# Mutating a nanobody against an actinomycete Zn ribbon-like protein

Target sequence: MSKVVRSDEDLLLTLLNSSPLLDGEPRDELRGPGAGAWLRTHEIPGTPRTSRELRDAIAAVVRGEARPTTLQHYLHAVRQIPVLTEEGVQWKTIGGGIGARAVLAWAALGDRLRACENDQECRLFLIDRSKPNTRRWCSMKTCGNRLKARRHHEKLKSPTD

Starting nanobody (VHH): QVQLQESGGGLVQAGDSLRLSCTTSGSTAGYKLMGWFRQAPGEEREFGASILRSDDTEYADSVKGRFTISRDNAKNTVYLQMNSLKAEDTAVYYCAASRGYSFTRPEEADYWGQGTQVTVSS

Folding the sequences together gives this model.
Amino acid sequence: MSKVVRSDEDLLLTLLNSSPLLDGEPRDELRGPGAGAWLRTHEIPGTPRTSRELRDAIAAVVRGEARPTTLQHYLHAVRQIPVLTEEGVQWKTIGGGIGARAVLAWAALGDRLRACENDQECRLFLIDRSKPNTRRWCSMKTCGNRLKARRHHEKLKSPTD
Amino acid sequence: QVQLQESGGGLVQAGDSLRLSCTTSGSTAGYKLMGWFRQAPGEEREFGASILRSDDTEYADSVKGRFTISRDNAKNTVYLQMNSLKAEDTAVYYCAASRGYSFTRPEEADYWGQGTQVTVSS
Repeated sequence: MSKVVRSDEDLLLTLLNSSPLLDGEPRDELRGPGAGAWLRTHEIPGTPRTSRELRDAIAAVVRGEARPTTLQHYLHAVRQIPVLTEEGVQWKTIGGGIGARAVLAWAALGDRLRACENDQECRLFLIDRSKPNTRRWCSMKTCGNRLKARRHHEKLKSPTD
Repeated sequence: QVQLQESGGGLVQAGDSLRLSCTTSGSTAGYKLMGWFRQAPGEEREFGASILRSDDTEYADSVKGRFTISRDNAKNTVYLQMNSLKAEDTAVYYCAASRGYSFTRPEEADYWGQGTQVTVSS
């Protein structure tokens, strides 16, 4: 069976989504005896501890709980080298490890990488690759409908106009 | 969707203080940054102050030292304390929120309140 080579963006999303809520219960794929196997299955280099630290640091930035500059240390060995091609200069990024790859993927995604807006019941992240870039939930059927129902209830308690 | 509601505007005299509030309804997960812009008659909206979820703050030069932005997460409210008010502070004050980490320009805000009038008389 051939393996699909994962992009750094998909690797990042897989890492960020390694600590979901299942039926309201916290779960962390990067804790406990299966964490090493989980990392190998998803082709994420590193240890469970360093992967949790990287995940949590980027998650905090995506949620606005930390500034992007808190990720700077992951990039200290990264360099860009100009490479001449028939199409001109191409800049090749070298150096750094999985931390650099994850942080650079986050930076390239910009606001397309977001936490699900149902943050009380969902800890998942999404990447919106669509042109409008307006997706708000990891799943409309689950999180979108729950959030819309809650907002409607709040409006009934605090009527406007 | 996030709804932003300002309150606390009014008429005050120069030198007075005033506290604006901006309350959000619903989930806050859709944005990282909240703050205040203001618009004087005949002018464009201009940045006043902002606060990130980390409580890092930023101020326009025209209000530094006089205005303080803060937040109360338990109440889903962001405050703008305005001290030593001047006639030139007269404006409609808009609460704004962004999915980004900076919004010194109005185009960078993703959500807006309806605004509250602040009038400072001499």

The target is a putative RNA-binding Zn ribbon-like protein from Actinomycetes, or possibly one domain of it. One side of the site runs from a helix end (V61 to R63) through a loop (G64 to R67) to P68, with W106 nearby. The other side is more polar and includes D111, R114, E117 and the loop from N133 to R136.

In the starting nanobody, CDR2 lies along the target's R63 to R67, while CDR1 touches V62, G64 and E117. CDR3 reaches V61, P68, W106 and D111. Residues are numbered sequentially along each chain, with no antibody numbering scheme, and all mutations are in the binder. Every structure and effect described here is a computed prediction, untested at the bench.

## Round 1: G26S

G26S in CDR1 is predicted to be neutral, so the starting design remains the running best. Neither glycine nor serine makes lasting contact with the target, which probably leaves the added hydroxyl little to do. Elsewhere, the binder's R99 gains a hydrogen bond to the backbone of target N133, and its A29 loses contact with target E117.

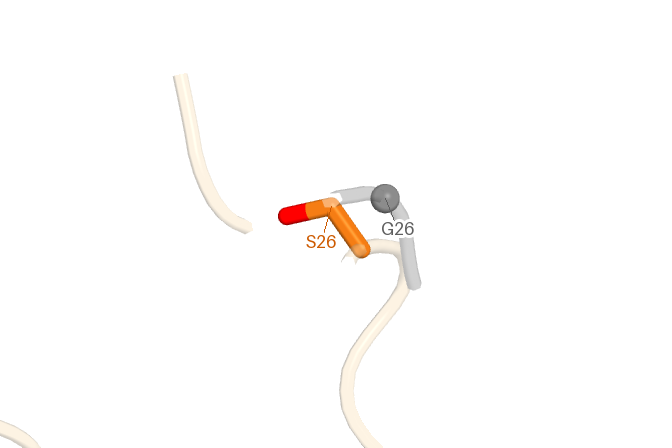
G26S, with no target residue near enough to draw; close-ups show the old side chain in gray, the new one in orange and target residues in blue. These views use one predicted model apiece and draw its polar contacts as dashes; the description keeps to bonds found in a majority of the models.

## Round 2: S27A, A29G, L52I and R53G

Together, S27A and A29G in CDR1 and L52I and R53G in CDR2 are predicted to be deleterious, and they are discarded. The variant cannot be placed reliably on the target. In the running best, S27 grazes target E117, A29 rests against it, and L52 lies against target R67. R53 hydrogen-bonds to the backbone of target R63 and G64. Two new glycines could loosen the loops, but no single mutation can be blamed.

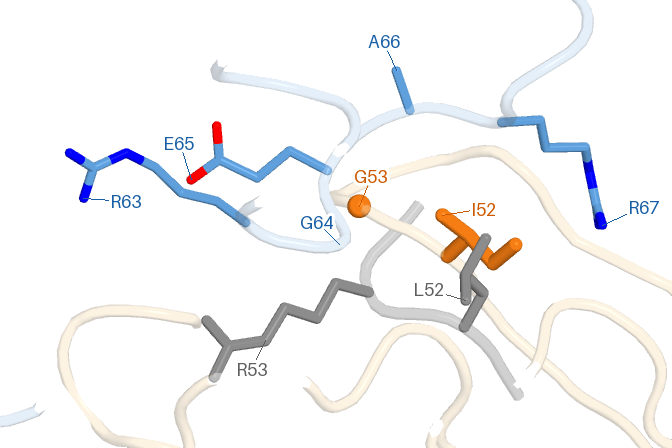
L52I and R53G beside target residues R63 to R67.

## Round 3: R99F

The CDR3 mutation R99F is predicted to be deleterious and is not kept. Arginine forms a salt bridge with target D111, whereas the phenylalanine variant has no dependable binding position. An uncharged ring cannot pair with a carboxylate and is probably a poor match for this polar patch.

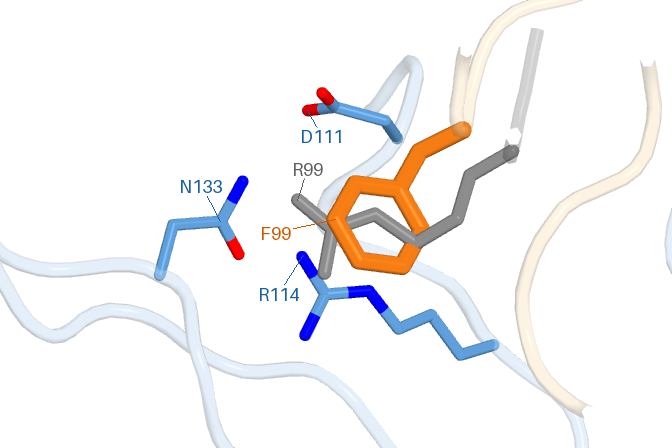
R99F with target D111, R114 and N133.

## Round 4: S27R

A neutral effect is predicted for S27R, leaving the running best unchanged. Serine only brushes target E117, while the longer arginine lies against target R136. This brings two positive charges together, so repulsion may cancel whatever the added contact offers.

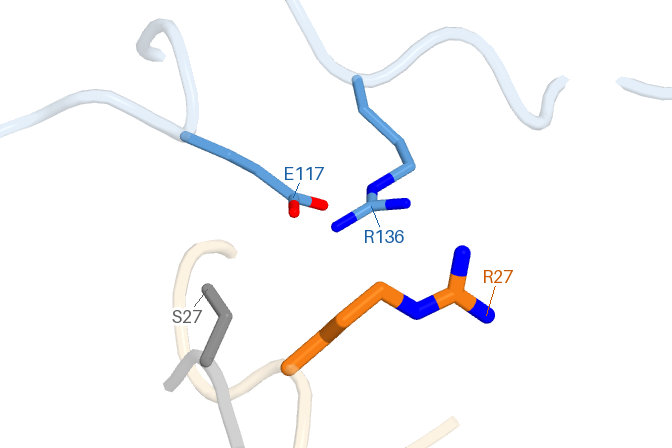
S27R near target E117 and R136.

## Round 5: G30L

G30L in CDR1 is predicted to be beneficial, and the variant becomes the running best. Glycine makes only marginal contact with target E117, but leucine settles against target R114 and T134. Both polar residues have nonpolar portions, the arginine's carbon chain and the threonine's methyl group, which leucine can plausibly cover. The binder's S27 also comes to rest on target R136, although its R53 loses the hydrogen bond to the target's R63 backbone.

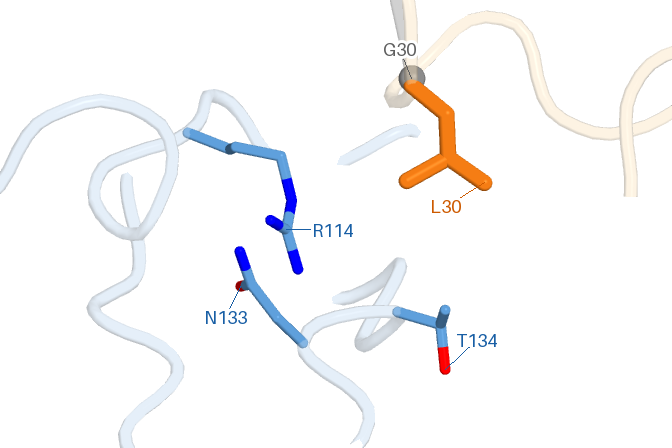
G30L with target R114, N133 and T134.

## Round 6: Y101Q

Y101Q in CDR3 is predicted to be strongly deleterious and is rejected. The tyrosine nestles against target V61, P68 and W106, hydrogen-bonds to the V61 backbone, and uses its own backbone to bond with target R67. No convincing complex emerges with glutamine. Its amide can form hydrogen bonds, but it lacks the broad ring that seems to suit this hydrophobic patch.

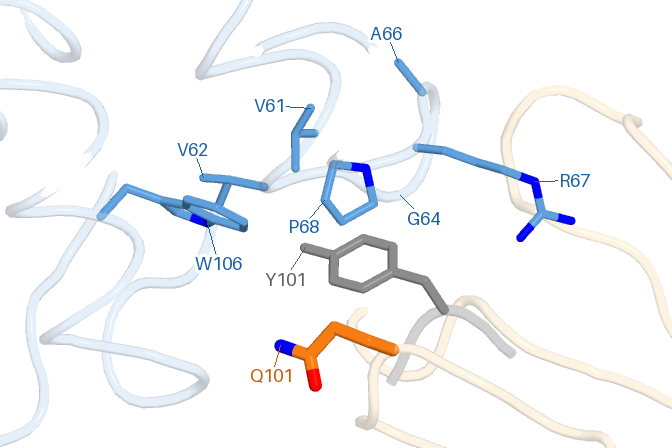
Y101Q laid onto the earlier design's pose, with target V61, R67, P68 and W106.

## Round 7: Y101V

Y101V is also predicted to be strongly deleterious, and tyrosine stays. The binder's placement again becomes uncertain. Valine is hydrophobic, but it is short and has no hydroxyl. Nonpolar character alone therefore appears unable to replace a ring spanning target V61, P68 and W106.

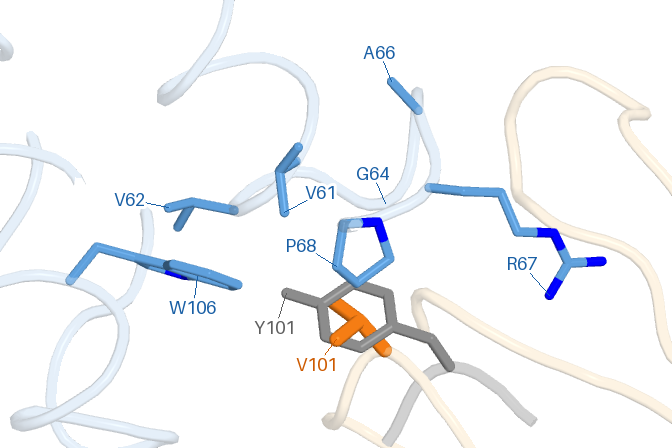
Y101V among target V61, P68, W106 and their neighbors.

## Round 8: K32G, S54A, D56Y and R99Y

The prediction for K32G, S54A, D56Y and R99Y combined is strongly deleterious, so none is carried forward. The variant yields no reliable arrangement. In the running best, K32 lies against target V62 and G64, and S54 touches target E65 while bonding backbone to backbone with G64. D56 and R99 form salt bridges with target R67 and D111, respectively. All three CDRs change and both charge pairs become impossible, so the cause cannot be isolated.

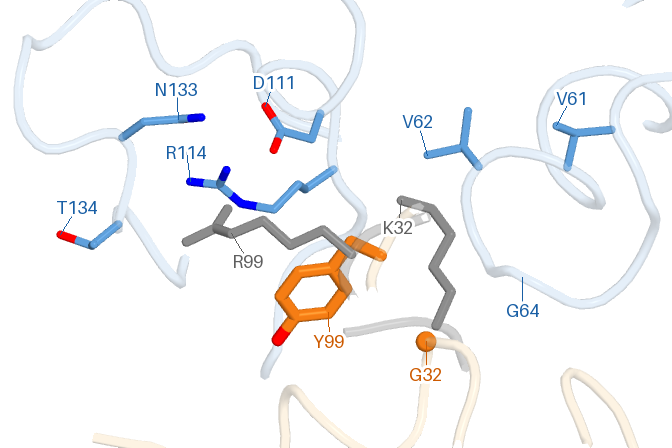
R99Y and K32G laid onto the earlier design's pose, with target V62, G64, D111 and R114.

## Round 9: Y101T

Y101T is predicted to be strongly deleterious and is dropped, with no well-defined complex obtained. Threonine retains a hydroxyl but holds it close to the main chain. It probably can neither reach the target's V61 backbone as tyrosine does nor cover P68 and W106.

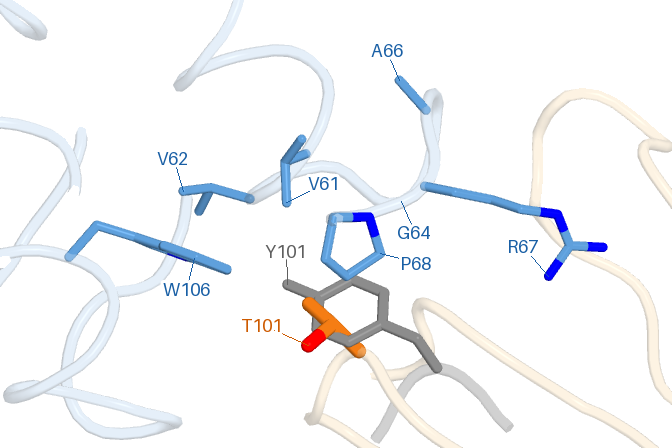
Y101T with target V61, P68 and W106 among the surrounding residues.

## Round 10: L30Y, R53D, R99Y and Y101M

Combining L30Y, R53D, R99Y and Y101M is predicted to be strongly deleterious, and the running best stands. The binder finds no clear position. The set replaces the leucine against target R114 and T134, reverses a charge lightly touching target R63 and G64, and removes the partner of target D111. It also takes the ring away from target V61, P68 and W106. The result agrees with earlier losses at positions 99 and 101 but does not test methionine alone.

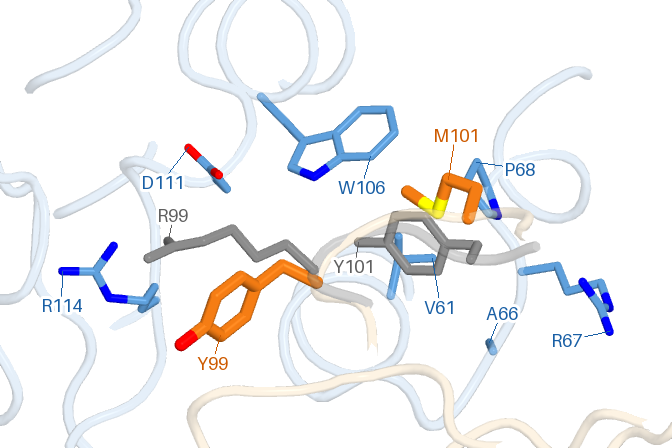
Y101M and R99Y laid onto the earlier design's pose, with target V61, P68, W106, D111 and R114.

## Round 11: S54G

S54G in CDR2 is predicted to be beneficial and joins G30L in the running best. Glycine gives up serine's contact with target E65 but keeps the main-chain hydrogen bond to target G64. The binder's R53 now rests on G64, while its K32 loses contact with target V62. Glycine's conformational freedom may let the two backbones fit together more comfortably.

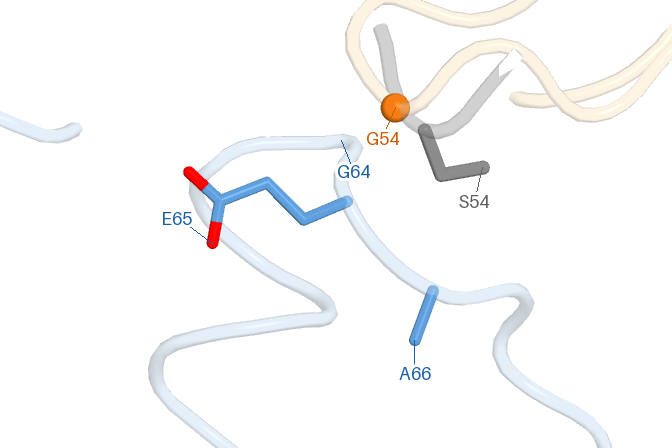
S54G beside target G64, E65 and A66.

## Round 12: R99S

A deleterious effect is predicted for R99S, which is not retained. Despite the nearby positive charge of target R114, arginine forms a salt bridge with target D111 and a hydrogen bond to the N133 backbone. Serine makes no persistent contact, presumably because it is too short. CDR1 also loses contacts, with S27 leaving target R136 and L30 leaving target T134.

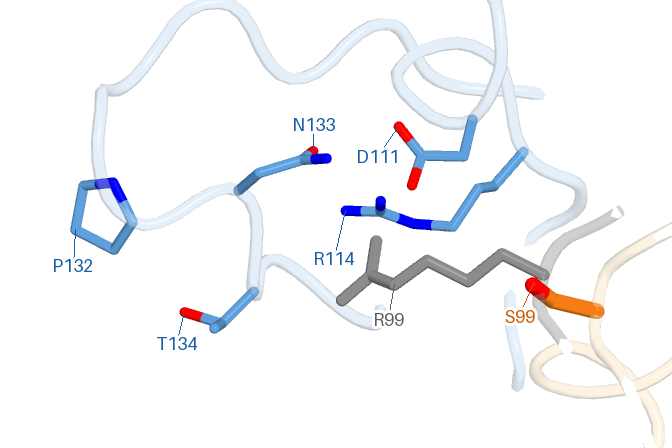
R99S with target D111, R114 and P132 to T134.

## Round 13: L52Y

L52Y is predicted to be deleterious, so leucine remains. Leucine touches only target R67, whereas tyrosine spreads over G64, A66, R67 and P68, and the binder shifts. Its L30 picks up target E117, K32 regains target V62, and Y101 hydrogen-bonds to target W106. However, S27 loses target R136 and L30 loses target R114. The larger ring may displace the binder at a cost that its extra contacts do not repay.

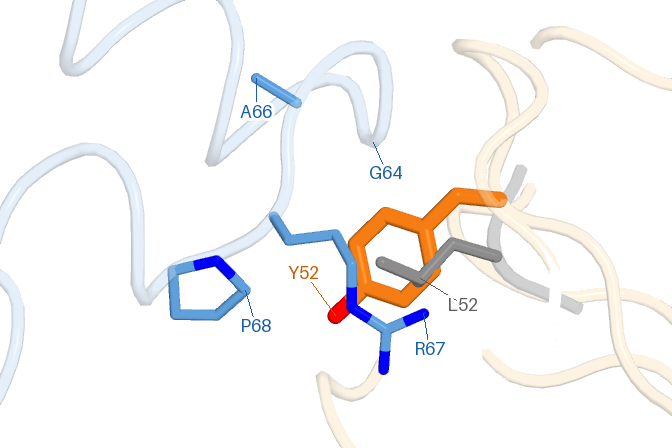
L52Y with target G64, A66, R67 and P68.

## Round 14: K32S

The CDR1 mutation K32S is predicted to be strongly deleterious and is discarded. Lysine lies against target G64, and with serine the complex is no longer reliably defined. That modest contact does not fully explain so large an effect. One possibility is that lysine's length and positive charge suit the exposed carbonyls at the end of the target helix.

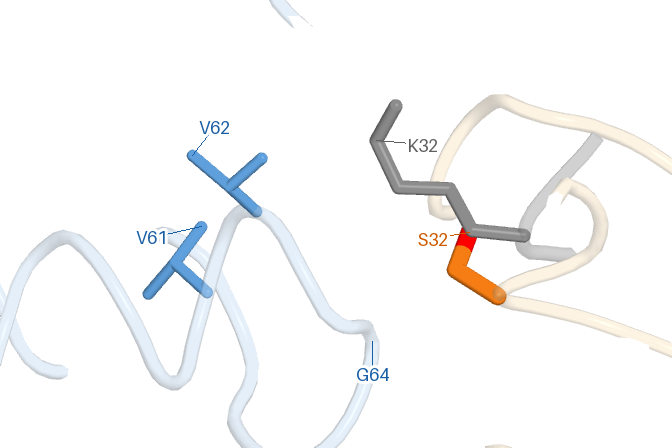
K32S near target V61, V62 and G64.

## Round 15: R99H

R99H is predicted to be deleterious, and arginine is kept. Histidine holds no stable contact in place of the bonds to target D111 and N133. The binder's K32 regains target V62, but S27 no longer rests on target R136, nor L30 on target T134. Phenylalanine, serine and histidine all fall short here, suggesting that the position needs arginine's reach, charge or both.

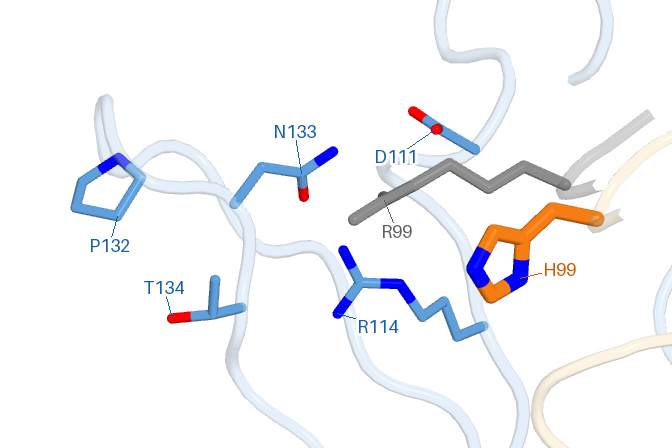
R99H with target D111, R114, N133 and T134.

## Round 16: S27R

Tried on the current running best, S27R is again predicted to be neutral and is not adopted. Serine now hydrogen-bonds to target E117 and R136. Arginine instead forms a salt bridge with E117, but it also lies against the like-charged R136. The binder's A29, L30 and R99 lose packing against target E117, T134 and D111, respectively. These gains and losses appear to balance.

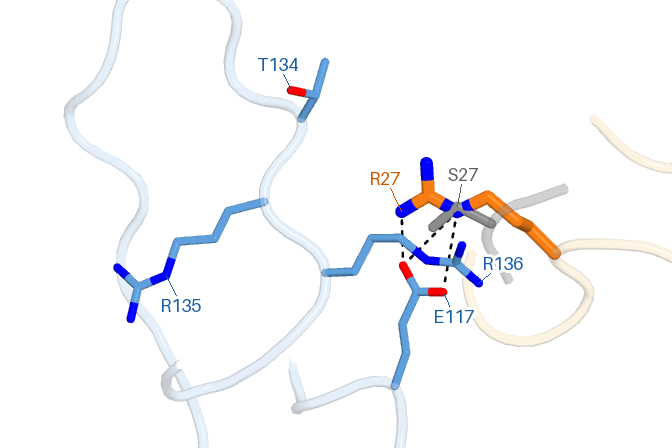
S27R with target E117 and T134 to R136.

## Round 17: L52F, D56W, F103M and D110Y

L52F and D56W in CDR2, with F103M and D110Y in CDR3, are predicted to be beneficial, giving a new running best. W56 trades the salt bridge with target R67 for broad contact along G64 to R67. F52 only skims target G64, where leucine had rested on R67. The binder's Y110 hydrogen-bonds to target D111, whereas the aspartate had no lasting contact. Position 103 stays out of steady contact with either side chain.

The binder also shifts. Its Y31 now contacts and hydrogen-bonds to target E117, and K32 bonds to the target's V62 backbone. S27, A29 and L30 lose packing against target R136, E117 and R114, respectively. The tryptophan's flat surface and the new tyrosine bond are plausible contributors, but no variant separates the four mutations.

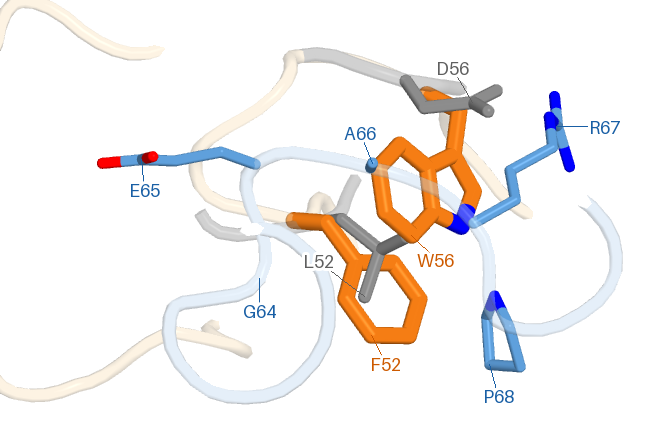
D56W and L52F along target residues G64 to P68.

## Round 18: Y101V

In this background, Y101V is predicted to be strongly deleterious and is rejected. Tyrosine here lies against target V61 and W106 and hydrogen-bonds to W106, while the valine variant cannot be positioned with confidence. The preference for tyrosine thus survives the shift in pose, probably because valine supplies neither the ring nor the hydroxyl.

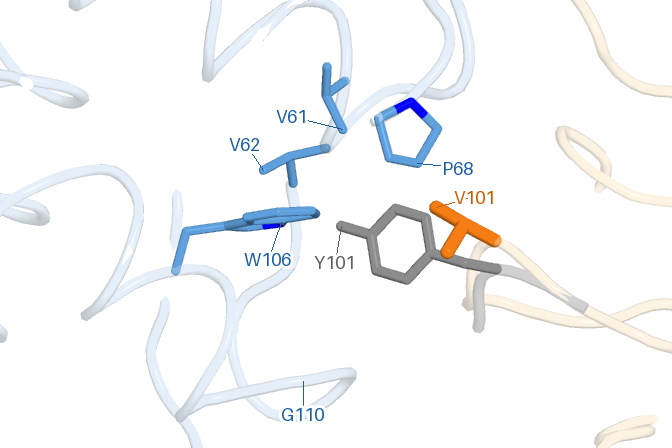
Y101V with target V61, V62, P68, W106 and G110.

## The final design

The best design overall comes from round 17 and carries G30L, L52F, S54G, D56W, F103M and D110Y. It is predicted to be a large improvement on the start, although confidence in its modelled interface is only moderate.

Final sequence: QVQLQESGGGLVQAGDSLRLSCTTSGSTALYKLMGWFRQAPGEEREFGASIFRGDWTEYADSVKGRFTISRDNAKNTVYLQMNSLKAEDTAVYYCAASRGYSMTRPEEAYYWGQGTQVTVSS

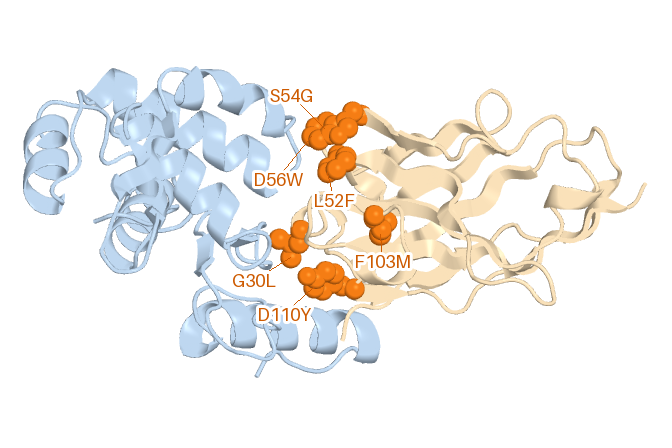
The final complex, with the target in pale blue, the binder in pale orange and side chains that differ from the start as orange spheres.

## What the target wants from a binder

The predictions favor tyrosine at binder position 101, against target V61 and W106, and lysine at 32, beside the helix end at target V62 to G64. They also favor arginine at 99. In the final pose it bonds to the target's N133 backbone and lies against R114, so its value may extend beyond the earlier salt bridge with D111.

Along the target's R63 to R67, the favored arrangement has backbone hydrogen bonds from binder R53 and G54, with glycine preferred over serine at 54. Binder W56 covers this loop, while Y31 and Y110 donate hydrogen bonds to target E117 and D111. Support for W56 and Y110 comes only from a combined change. Leucine at 30 is favored over glycine in the earlier pose, though it is not among the main final contacts.

The predictions argue against smaller, nonaromatic residues at 101, serine at 32, and phenylalanine, serine or histidine at 99. Tyrosine at 52 is disfavored as a single mutation despite its broader contact. Serine at 26 brings no predicted gain, and neither does arginine at 27, next to the target's positively charged R136.